User: The feature that stands out at this site is a tyrosine on one of the target's strands: three side chains of the binder crowd around it, and one of them also hydrogen-bonds to it. The target is a SWIM-type domain-containing protein from Neocallimastigaceae. Here are the sequences.
Target: MMDKNDYPFKTEVSPSDIYQIIIEFFKNKKELSDDVLEWLYCNYADIALDALNIIDKFKIQKIISNSNQILYRVNINKFEKVICLPEVYYCSCDKYITEVIVFQKENMCAHLLSSIIVHNIPINIDEIKLSNEDFAKVLMSM
Starting binder: MRRISKREAKRRGARQVSRPIKIKIADDLVAYIYYYEDDDGNLYRVIDFDVRYDPKGFKLVQILNEDV

Folding the sequences together gives this model.
């Protein structure tokens, strides 16, 4: 059983695997306690600080469809918005697409991390309910 | 990043560089997100909607897929 060079994917963690590690840590966390904050900073450094700032500044909104599908919208500014889908480990921002999806140089961005946090810890954020048609239009706006 | 239609991506000779990201909006409405790259290194987002058995959903899918 030799596979150092035949097993390059051993050093490559799939998006599903990364998400499962994160949610396992969050599994019994009910707030942004000191141990959660420490874990986030140890693993993500400035990305964690930026994600917490997104939450603290109320820049992230939960959008729920009539069919109970969920996406998160992060309002960068008045004109710029990004869409995050934590359960499929996706963010629409240009840096995520280039660095994580296409070139696979990174595995997280602050927008996606903020969405993972609010998706798994009961933090009060703005919620918006939309028809399935309007939900699809939000996806089109990416 | 610019969103374009699948037809426009093919017209530009762009190649798919990502696995599709599948989003189930409803039992009969699914969205797929793809990324394409042209010869100049420009990246494009393509969002493709699919409907199964809803005539109203089919009309919506036509509108969404053509509204770039």
């Amino acid at each position: 059983m030799m596979d150092k060079n035949d097993y390059p994917f051993k050093t490559e963690v799939s998006p599903s695997d990364i998400y499962q590690i994160i949610i396992e840590f969050f599994k019994n966390k009910k707030e942004l306690s000191d141990d959660v904050l420490e874990w986030l900073y140890c693993n993500y450094a400035d990305i964690a600080l930026d994600a917490l700032n997104i939450i603290d500044k109320f820049k992230i909104q939960k959008i729920i469809s009539n069919s109970n599908q969920i996406l998160y919208r992060v309002n960068i500014n008045k004109f710029e918005k990004v869409i995050c889908l934590p359960e499929v480990y996706y963010c629409s921002c240009d840096k995520y697409i280039t660095e994580v999806i296409v070139f696979q140089k990174e595995n997280m961005c602050a927008h996606l991390l903020s969405s993972i946090i609010v998706h798994n810890i009961p933090i009060n954020i703005d919620e918006i309910k939309l028809s399935n048609e309007d939900f699809a239009k939000v996806l089109m706006s990416m | 990043m610019r969103r374009i239609s699948k037809r426009e991506a093919k017209r530009r000779g762009a190649r798919q560089v990502s696995r599709p990201i599948k989003i189930k909006i409803a039992d009969d409405l699914v969205a797929y997100i793809y990324y394409y790259e042209d010869d100049d290194g420009n990246l494009y987002r393509v969002i493709d909607f699919d409907v199964r058995y809803d005539p109203k959903g089919f009309k919506l899918v036509q509108i969404l897929n053509e509204d770039v």

User: Before we start, where do the verdicts come from?

Advisor: From computation alone. The structures are models, and whether each replacement helps or hurts binding is a prediction that no experiment has checked. The tyrosine is the target's Tyr90, and the binder residues around it are Ile21, Ile33 and Tyr35. The starting design is the first baseline.

User: Round one is Ser18Asp + Leu43Phe. Ser18, in a loop, only grazes the target's Ile101; Leu43, on the third strand, rests against the target's Val102. Does this disrupt binding?

Advisor: Yes, the prediction is a large loss, so the baseline stands. Phe43 still covers Val102 and adds Thr98, while Asp18 grazes Ile101 as before. The contacts don't account for the drop; a new charge beside oily Ile101 may contribute.

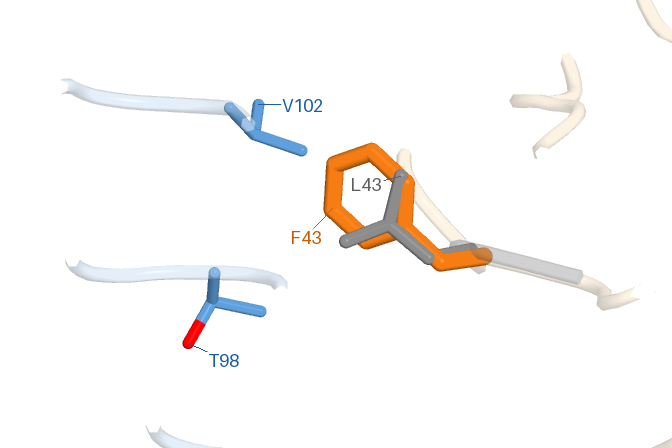
Leu43Phe near the target's Thr98 and Val102, with the old side chain in gray, the new one in orange and target residues in blue. The close-ups each come from a single predicted structure, whose polar contacts are dashed; the text counts only contacts that most of the models share.

User: Next, Tyr35Leu + Arg45Tyr + Ile47Tyr + Leu60Ile. Tyr35 hydrogen-bonds to Tyr90 and lies on Ile97. Arg45 hydrogen-bonds to the backbone of the target's Ser92 and Met142, Ile47 sits on Met140, and Leu60, on a helix, sits on Glu133. True or false: binding changes very little?

Advisor: False; predicted binding deteriorates badly, and the baseline is kept. The binder adopts a different pose. Leu35 now meets Val102, Tyr45 bonds to Asp94, Tyr47 takes over the bond to Tyr90, and Ile60 reaches Gln69 and Phe135. Leucine cannot make tyrosine's side-chain hydrogen bond, which may help explain the move, but four changes came together.

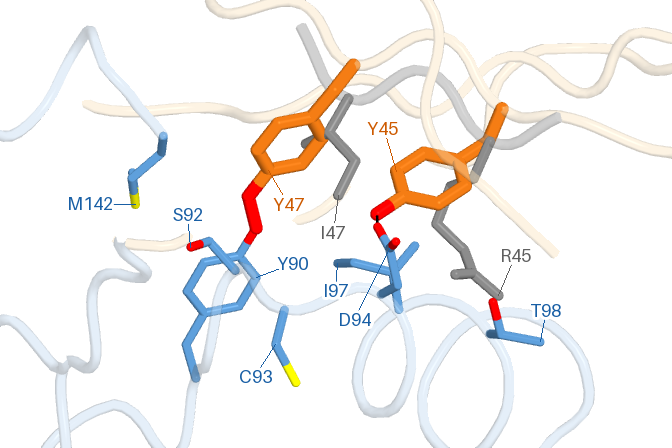
Arg45Tyr and Ile47Tyr near the target's Tyr90, Asp94, Ile97 and Met142, with the old binder laid onto the new pose.

User: Back on the starting design, take Ala31Pro + Arg45Leu. Ala31, on the second strand, just brushes the target's Leu139, and Arg45 holds the backbone of Ser92 and Met142. Which way does affinity move?

Advisor: Sharply downward, by prediction, so nothing is carried forward. The model finds no placement it can trust, which leaves no new contacts to read. Leucine cannot replace arginine's hydrogen bonds, and proline often disturbs strands; either could be involved.

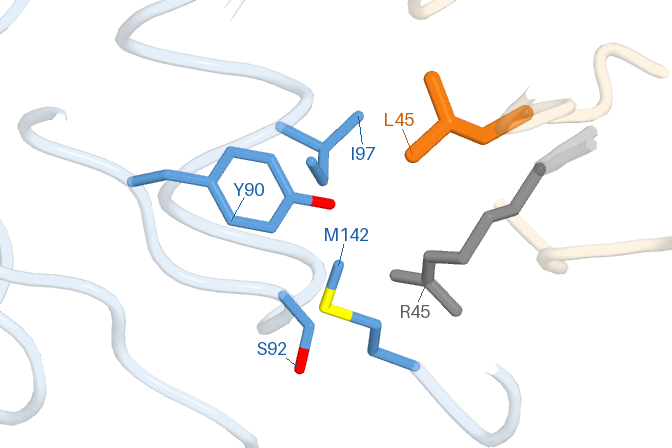
Arg45Leu near the target's Tyr90, Ser92, Ile97 and Met142.

User: Suppose someone swaps in Arg19Leu + Ile21Ser. Arg19, in a loop, brushes the target's Pro15, while Ile21, on the first strand, covers Val88 and Tyr90. Is that an upgrade?

Advisor: No, it is a predicted downgrade, plain though not among the largest, and the baseline is unchanged. Leu19 gains a contact with Tyr7, but Ser21 only skims Val88 and Tyr90, and Ile47 loses Met140. Serine is small and polar, so it probably covers that oily surface poorly.

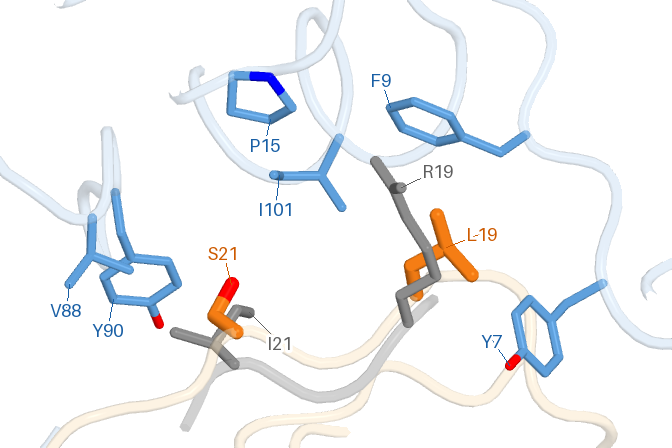
Arg19Leu and Ile21Ser near the target's Tyr7, Pro15, Val88 and Tyr90.

User: Now Lys24Asp + Ile25Gly + Ala26Asp + Leu64Phe. Ile25 is buried against the target's Asn132, Phe135, Ala136 and Leu139. Its neighbours touch lightly: Lys24 at Gln69, Ala26 at Ser67 and Asn132. Leu64, on the second helix, grazes Ala136, Lys137 and Met140. Better, worse or the same as the baseline?

Advisor: Much worse, according to the prediction, and the baseline holds. No dependable pose emerges, so the new side chains have no contacts to report. Glycine has no side chain to fill the space isoleucine occupied, a likely part of the problem, though the four effects can't be separated.

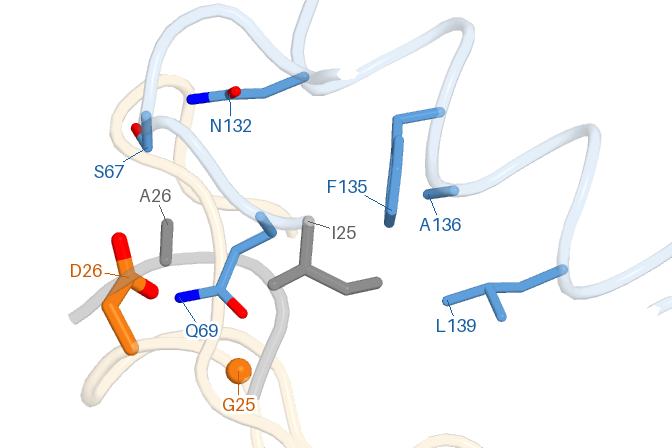
Ile25Gly and Ala26Asp near the target's Ser67, Asn132, Phe135, Ala136 and Leu139.

User: Tyr35Leu returns, this time as Tyr35Leu + Arg45Thr. The baseline still has Tyr35 on Tyr90 and Ile97, and Arg45 on Met142 and the two backbone sites. Is binding disrupted?

Advisor: Yes, severely, in the prediction; the baseline stays. The binder shifts, Leu35 keeps only Ile97, and Thr45 merely skims Tyr90. Both old residues lose their hydrogen bonds to the target, which plausibly weakens the hold, but the pair doesn't show which loss matters more.

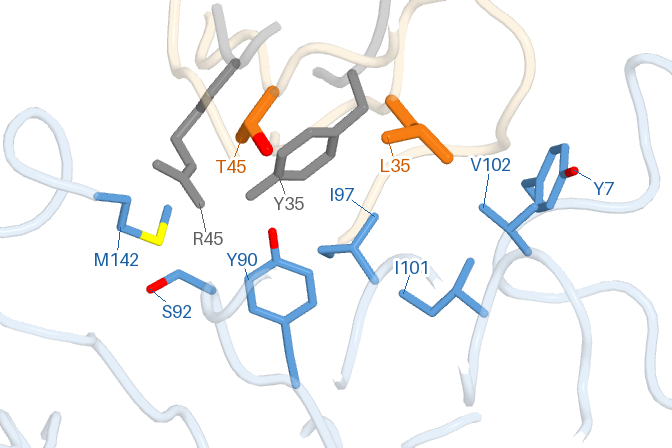
Tyr35Leu and Arg45Thr near the target's Tyr90, Ser92, Ile97 and Met142.

User: What about keeping a ring at 35? The round is Ile21Ala + Tyr35Trp + Arg45Tyr + Phe49His. Ile21 covers Val88 and Tyr90, Tyr35 and Arg45 are as before, and Phe49, on the third strand, sits on Ala136 and Met140. True or false: little changes?

Advisor: False; a large deterioration is predicted, and the baseline remains. The pose is different again. Trp35 lies on Val102, Tyr45 bonds to Asp94, His49 bonds to Tyr90 and to the backbone of Met142, and Ala21 has no lasting contact. An aromatic ring at 35 does not seem sufficient by itself, though the other three changes blur the picture.

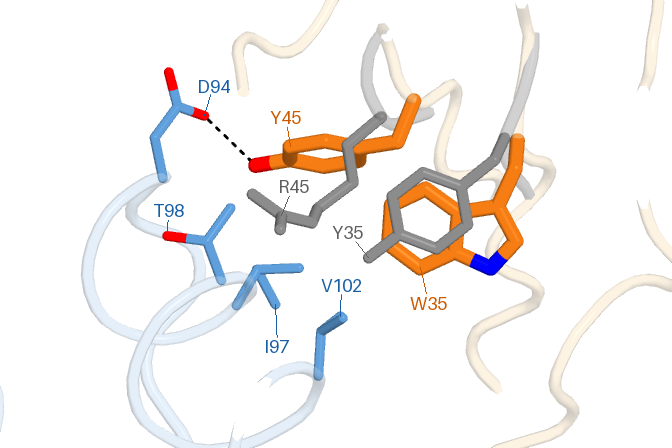
Tyr35Trp and Arg45Tyr near the target's Asp94, Ile97, Thr98 and Val102, with the old binder laid onto the new pose.

User: Ile21 could also go larger, in Val17Met + Ile21Trp. Val17, in a loop, brushes Val102, and Ile21 lies on Val88 and Tyr90. Which direction does affinity take?

Advisor: Neither; it is predicted to stay about level, so the baseline is not replaced. Trp21 keeps Val88 and Tyr90, adds Ile101, and hydrogen-bonds to the backbone of Val88. Met17 reaches Pro8. Elsewhere, Ile23 trades Leu139 for Gln69, and Lys24's backbone bonds to Gln69. Gains and losses may simply offset.

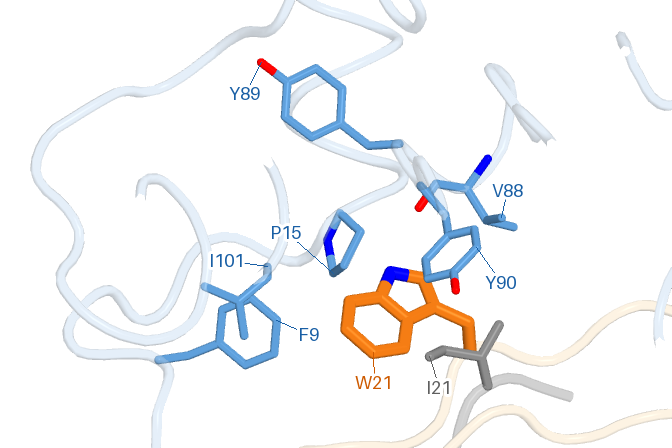
Ile21Trp near the target's Val88, Tyr90 and Ile101.

User: Then Ala31Leu + Tyr35Ile + Arg45Trp + Phe49Ile, again on the starting design. The old residues graze Leu139, bond to Tyr90, hold the backbone of Ser92 and Met142, and cover Ala136 and Met140, in that order. Would this be an upgrade?

Advisor: No, a steep downgrade is predicted, and the baseline is untouched. The model offers no trustworthy pose, hence no new contacts. Isoleucine cannot supply Tyr35's hydrogen bond, nor tryptophan arginine's positive charge. Those losses may matter, but the set can't be untangled.

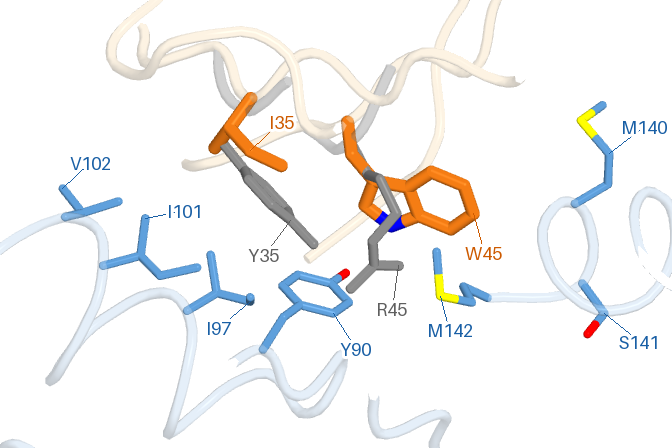
Tyr35Ile and Arg45Trp near the target's Tyr90, Ile97 and Met142, with the variant laid onto the earlier design's pose.

User: Val17Phe + Leu64Glu is next. Val17 brushes Val102, and Leu64 lightly touches Ala136, Lys137 and Met140. Better, worse or the same?

Advisor: Far worse, the prediction says, so the baseline is retained. Phe17 settles firmly on Val102, yet Glu64 keeps no steady contact, and Leu60 comes away from Glu133. A charged side chain is a poor match for oily Met140, which may outweigh the gain at 17.

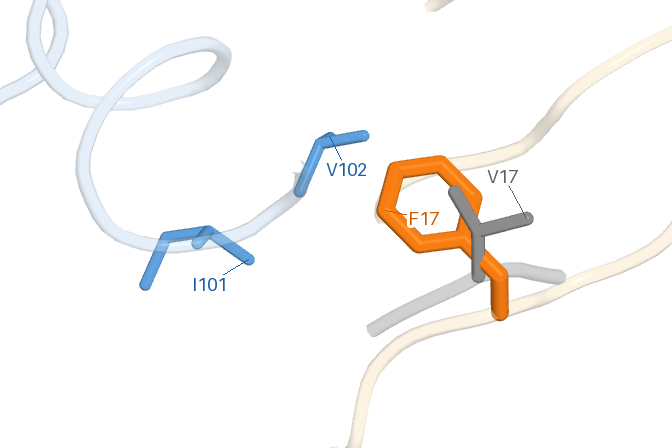
Val17Phe near the target's Ile101 and Val102.

User: Consider Tyr35Lys + Ile47Val. Tyr35 has its bond to Tyr90 and its contact with Ile97; Ile47 sits on Met140. Does this disrupt binding?

Advisor: Yes, heavily, as predicted, and the baseline carries on. Lys35 only skims Tyr96 and Ile97, while Val47 touches Leu139 and Met140. The binder shifts: Arg45 now bonds to the backbone of Leu139 and Met1's backbone to that of Ser92, but Met1 loses Ile97, Ile33 loses Met142 and Leu43 loses Val102. Lysine lacks the aromatic ring that lay on Tyr90, a probable contributor.

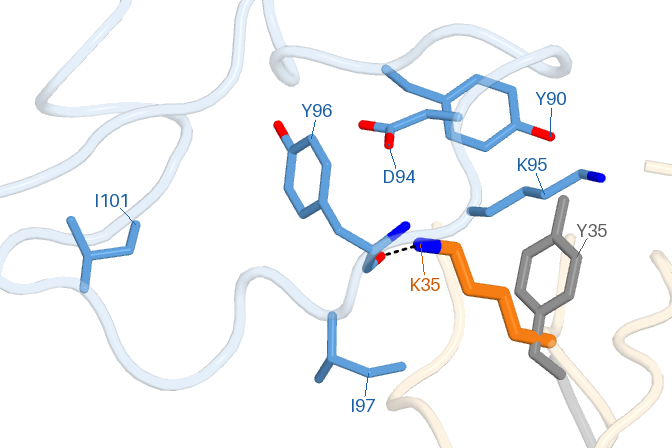
Tyr35Lys near the target's Tyr90, Tyr96 and Ile97.

User: Ala26Ser + Asp50Arg moves to quieter positions. Ala26 lightly touches Ser67 and Asn132, and Asp50, on the third strand, has no steady contact. True or false: binding hardly changes?

Advisor: False; binding is predicted to improve, so this becomes the new baseline, carrying Ser26 and Arg50. Ser26 touches the same two residues just as lightly, and Arg50 makes no steady contact. The contacts therefore don't explain the gain, and it can't be assigned to either replacement.

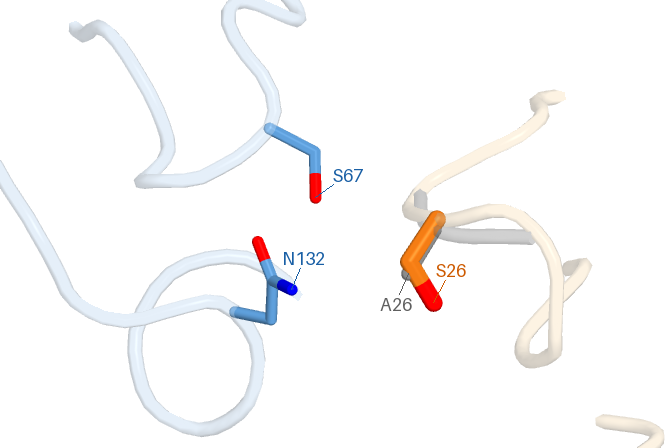
Ala26Ser near the target's Ser67 and Asn132.

User: On that new baseline, try Arg19Gln + Tyr35His. Arg19 sits near the target's Lys10, a like charge, and Tyr35 still bonds to Tyr90 and lies on Ile97. Where does affinity go?

Advisor: Nowhere much; the prediction is about even, and the baseline is kept. His35 preserves the hydrogen bond to Tyr90 and the contact with Ile97, while Gln19 touches nothing steadily. Ile23 adds Val88, Arg45 adds Ser92 and Ile47 adds Met142. Histidine is also aromatic and able to hydrogen-bond, which probably explains why it is tolerated.

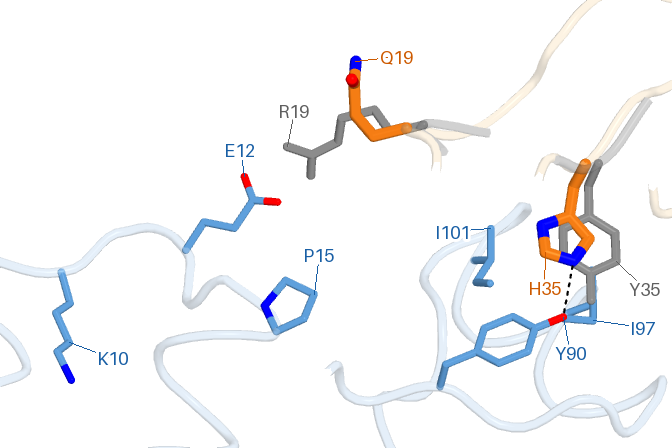
Arg19Gln and Tyr35His near the target's Lys10, Tyr90 and Ile97.

User: Suppose the swap is Ile25Gln + Phe49Leu. Ile25 is buried among Asn132, Phe135, Ala136 and Leu139, and Phe49 covers Ala136 and Met140. An upgrade?

Advisor: No, a large downgrade is predicted, and the baseline survives. Gln25 keeps all but Asn132, Leu49 keeps only Met140, and the binder shifts. Placing a polar side chain in a mostly oily pocket is a plausible cost, though Phe49Leu may share the blame.

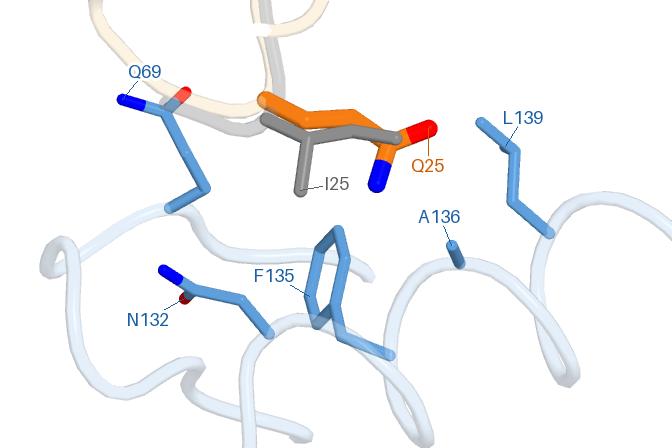
Ile25Gln near the target's Asn132, Phe135, Ala136 and Leu139.

User: Met1Ile + Ile47Leu trades one oily residue for another, twice. Met1 bonds through its backbone to Asp94 and lies on Ile97, and Ile47 sits on Met140. Better, worse or the same?

Advisor: About the same, by prediction, so the baseline does not change. Ile1 keeps the backbone bond and touches both Asp94 and Ile97; Leu47 holds Met140 and adds Met142. The similar, oily character of the side chains likely explains the small effect.

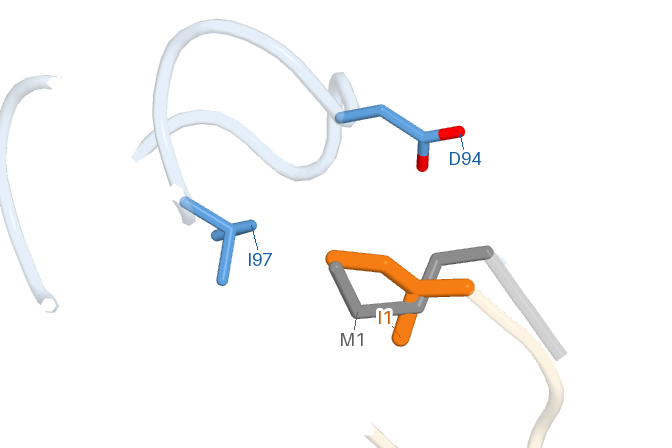
Met1Ile near the target's Asp94 and Ile97.

User: Now Arg3Lys + Arg19Asn + Ile23Val + Tyr34Ile. Arg3 bonds to the backbone of Met140, Arg19 sits near like-charged Lys10, Ile23 covers Leu85 and Leu139, and Tyr34, on the second strand, has no steady contact. Is binding disrupted?

Advisor: No, it is predicted to improve, and this variant becomes the baseline. Lys3 and Val23 keep their predecessors' contacts. Asn19 lies on Phe9 and Lys10 and hydrogen-bonds to Thr11 and to the backbone of Lys10 and Thr11, while Ile34 reaches Tyr7. Nearby, the binder's Lys6 forms a salt bridge with the target's Asp6, and Lys6 and Gln16 both touch Tyr7. Arg45 loses its bond to Met142's backbone. Removing the like charge beside Lys10 may help, but no single replacement can be credited.

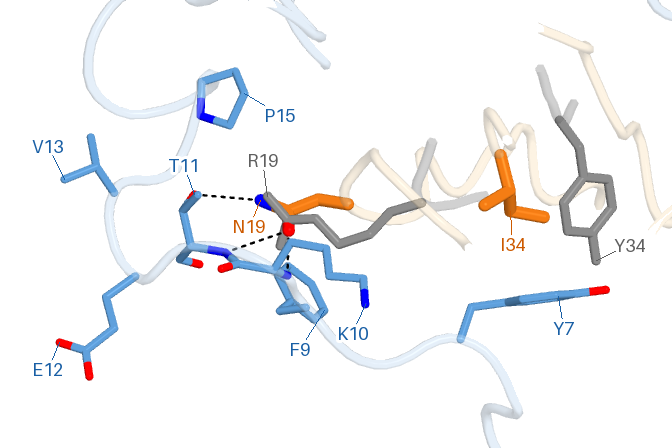
Arg19Asn and Tyr34Ile near the target's Tyr7, Phe9, Lys10 and Thr11.

User: Which design ends up as the overall best?

Advisor: That last one, which is predicted to bind better than the start. It carries Arg3Lys, Arg19Asn, Ile23Val, Ala26Ser, Tyr34Ile and Asp50Arg. In its modelled complex, Arg50 also forms a salt bridge with the target's Asp6.
Final binder: MRKISKREAKRRGARQVSNPIKVKISDDLVAYIIYYEDDDGNLYRVIDFRVRYDPKGFKLVQILNEDV

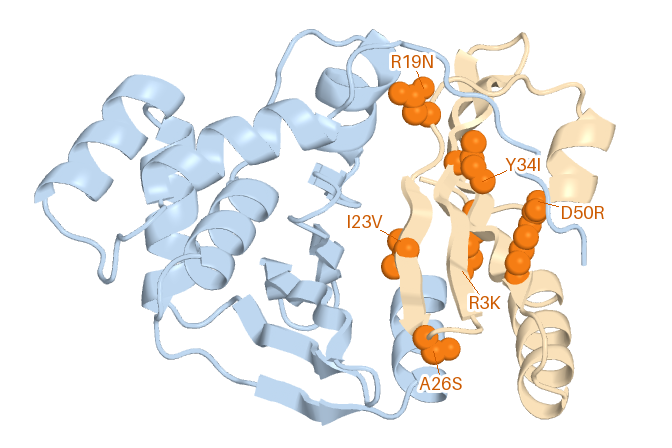
The whole final complex, with the target in pale blue, the binder in pale orange, and the side chains that differ from the start as orange spheres.

User: So what does this target want from a binder?

Advisor: The predictions favor an oily core with a few well-placed polar contacts. At 25, keep isoleucine against Phe135, Ala136 and Leu139; glycine and glutamine both sat in variants that fell badly. At 21, cover Val88 and Tyr90 with isoleucine or perhaps tryptophan, and avoid serine or alanine. At 47, isoleucine and leucine look interchangeable, while valine and tyrosine appeared only in losing sets. Phe49 and Leu64 are also best left alone.

At 35, the side chain should be aromatic and hydrogen-bond to Tyr90: tyrosine or histidine, whereas leucine, isoleucine, lysine and tryptophan all came with large losses. At 45, keep arginine for the backbone of Ser92; every substitute did poorly, though never alone. Around the target's Asp6, positive charge at 6 and 50 looks useful, and beside Lys10, asparagine at 19 suits better than another positive charge. Most of these replacements were tried in groups, so treat each position's lesson as a lead to be tested.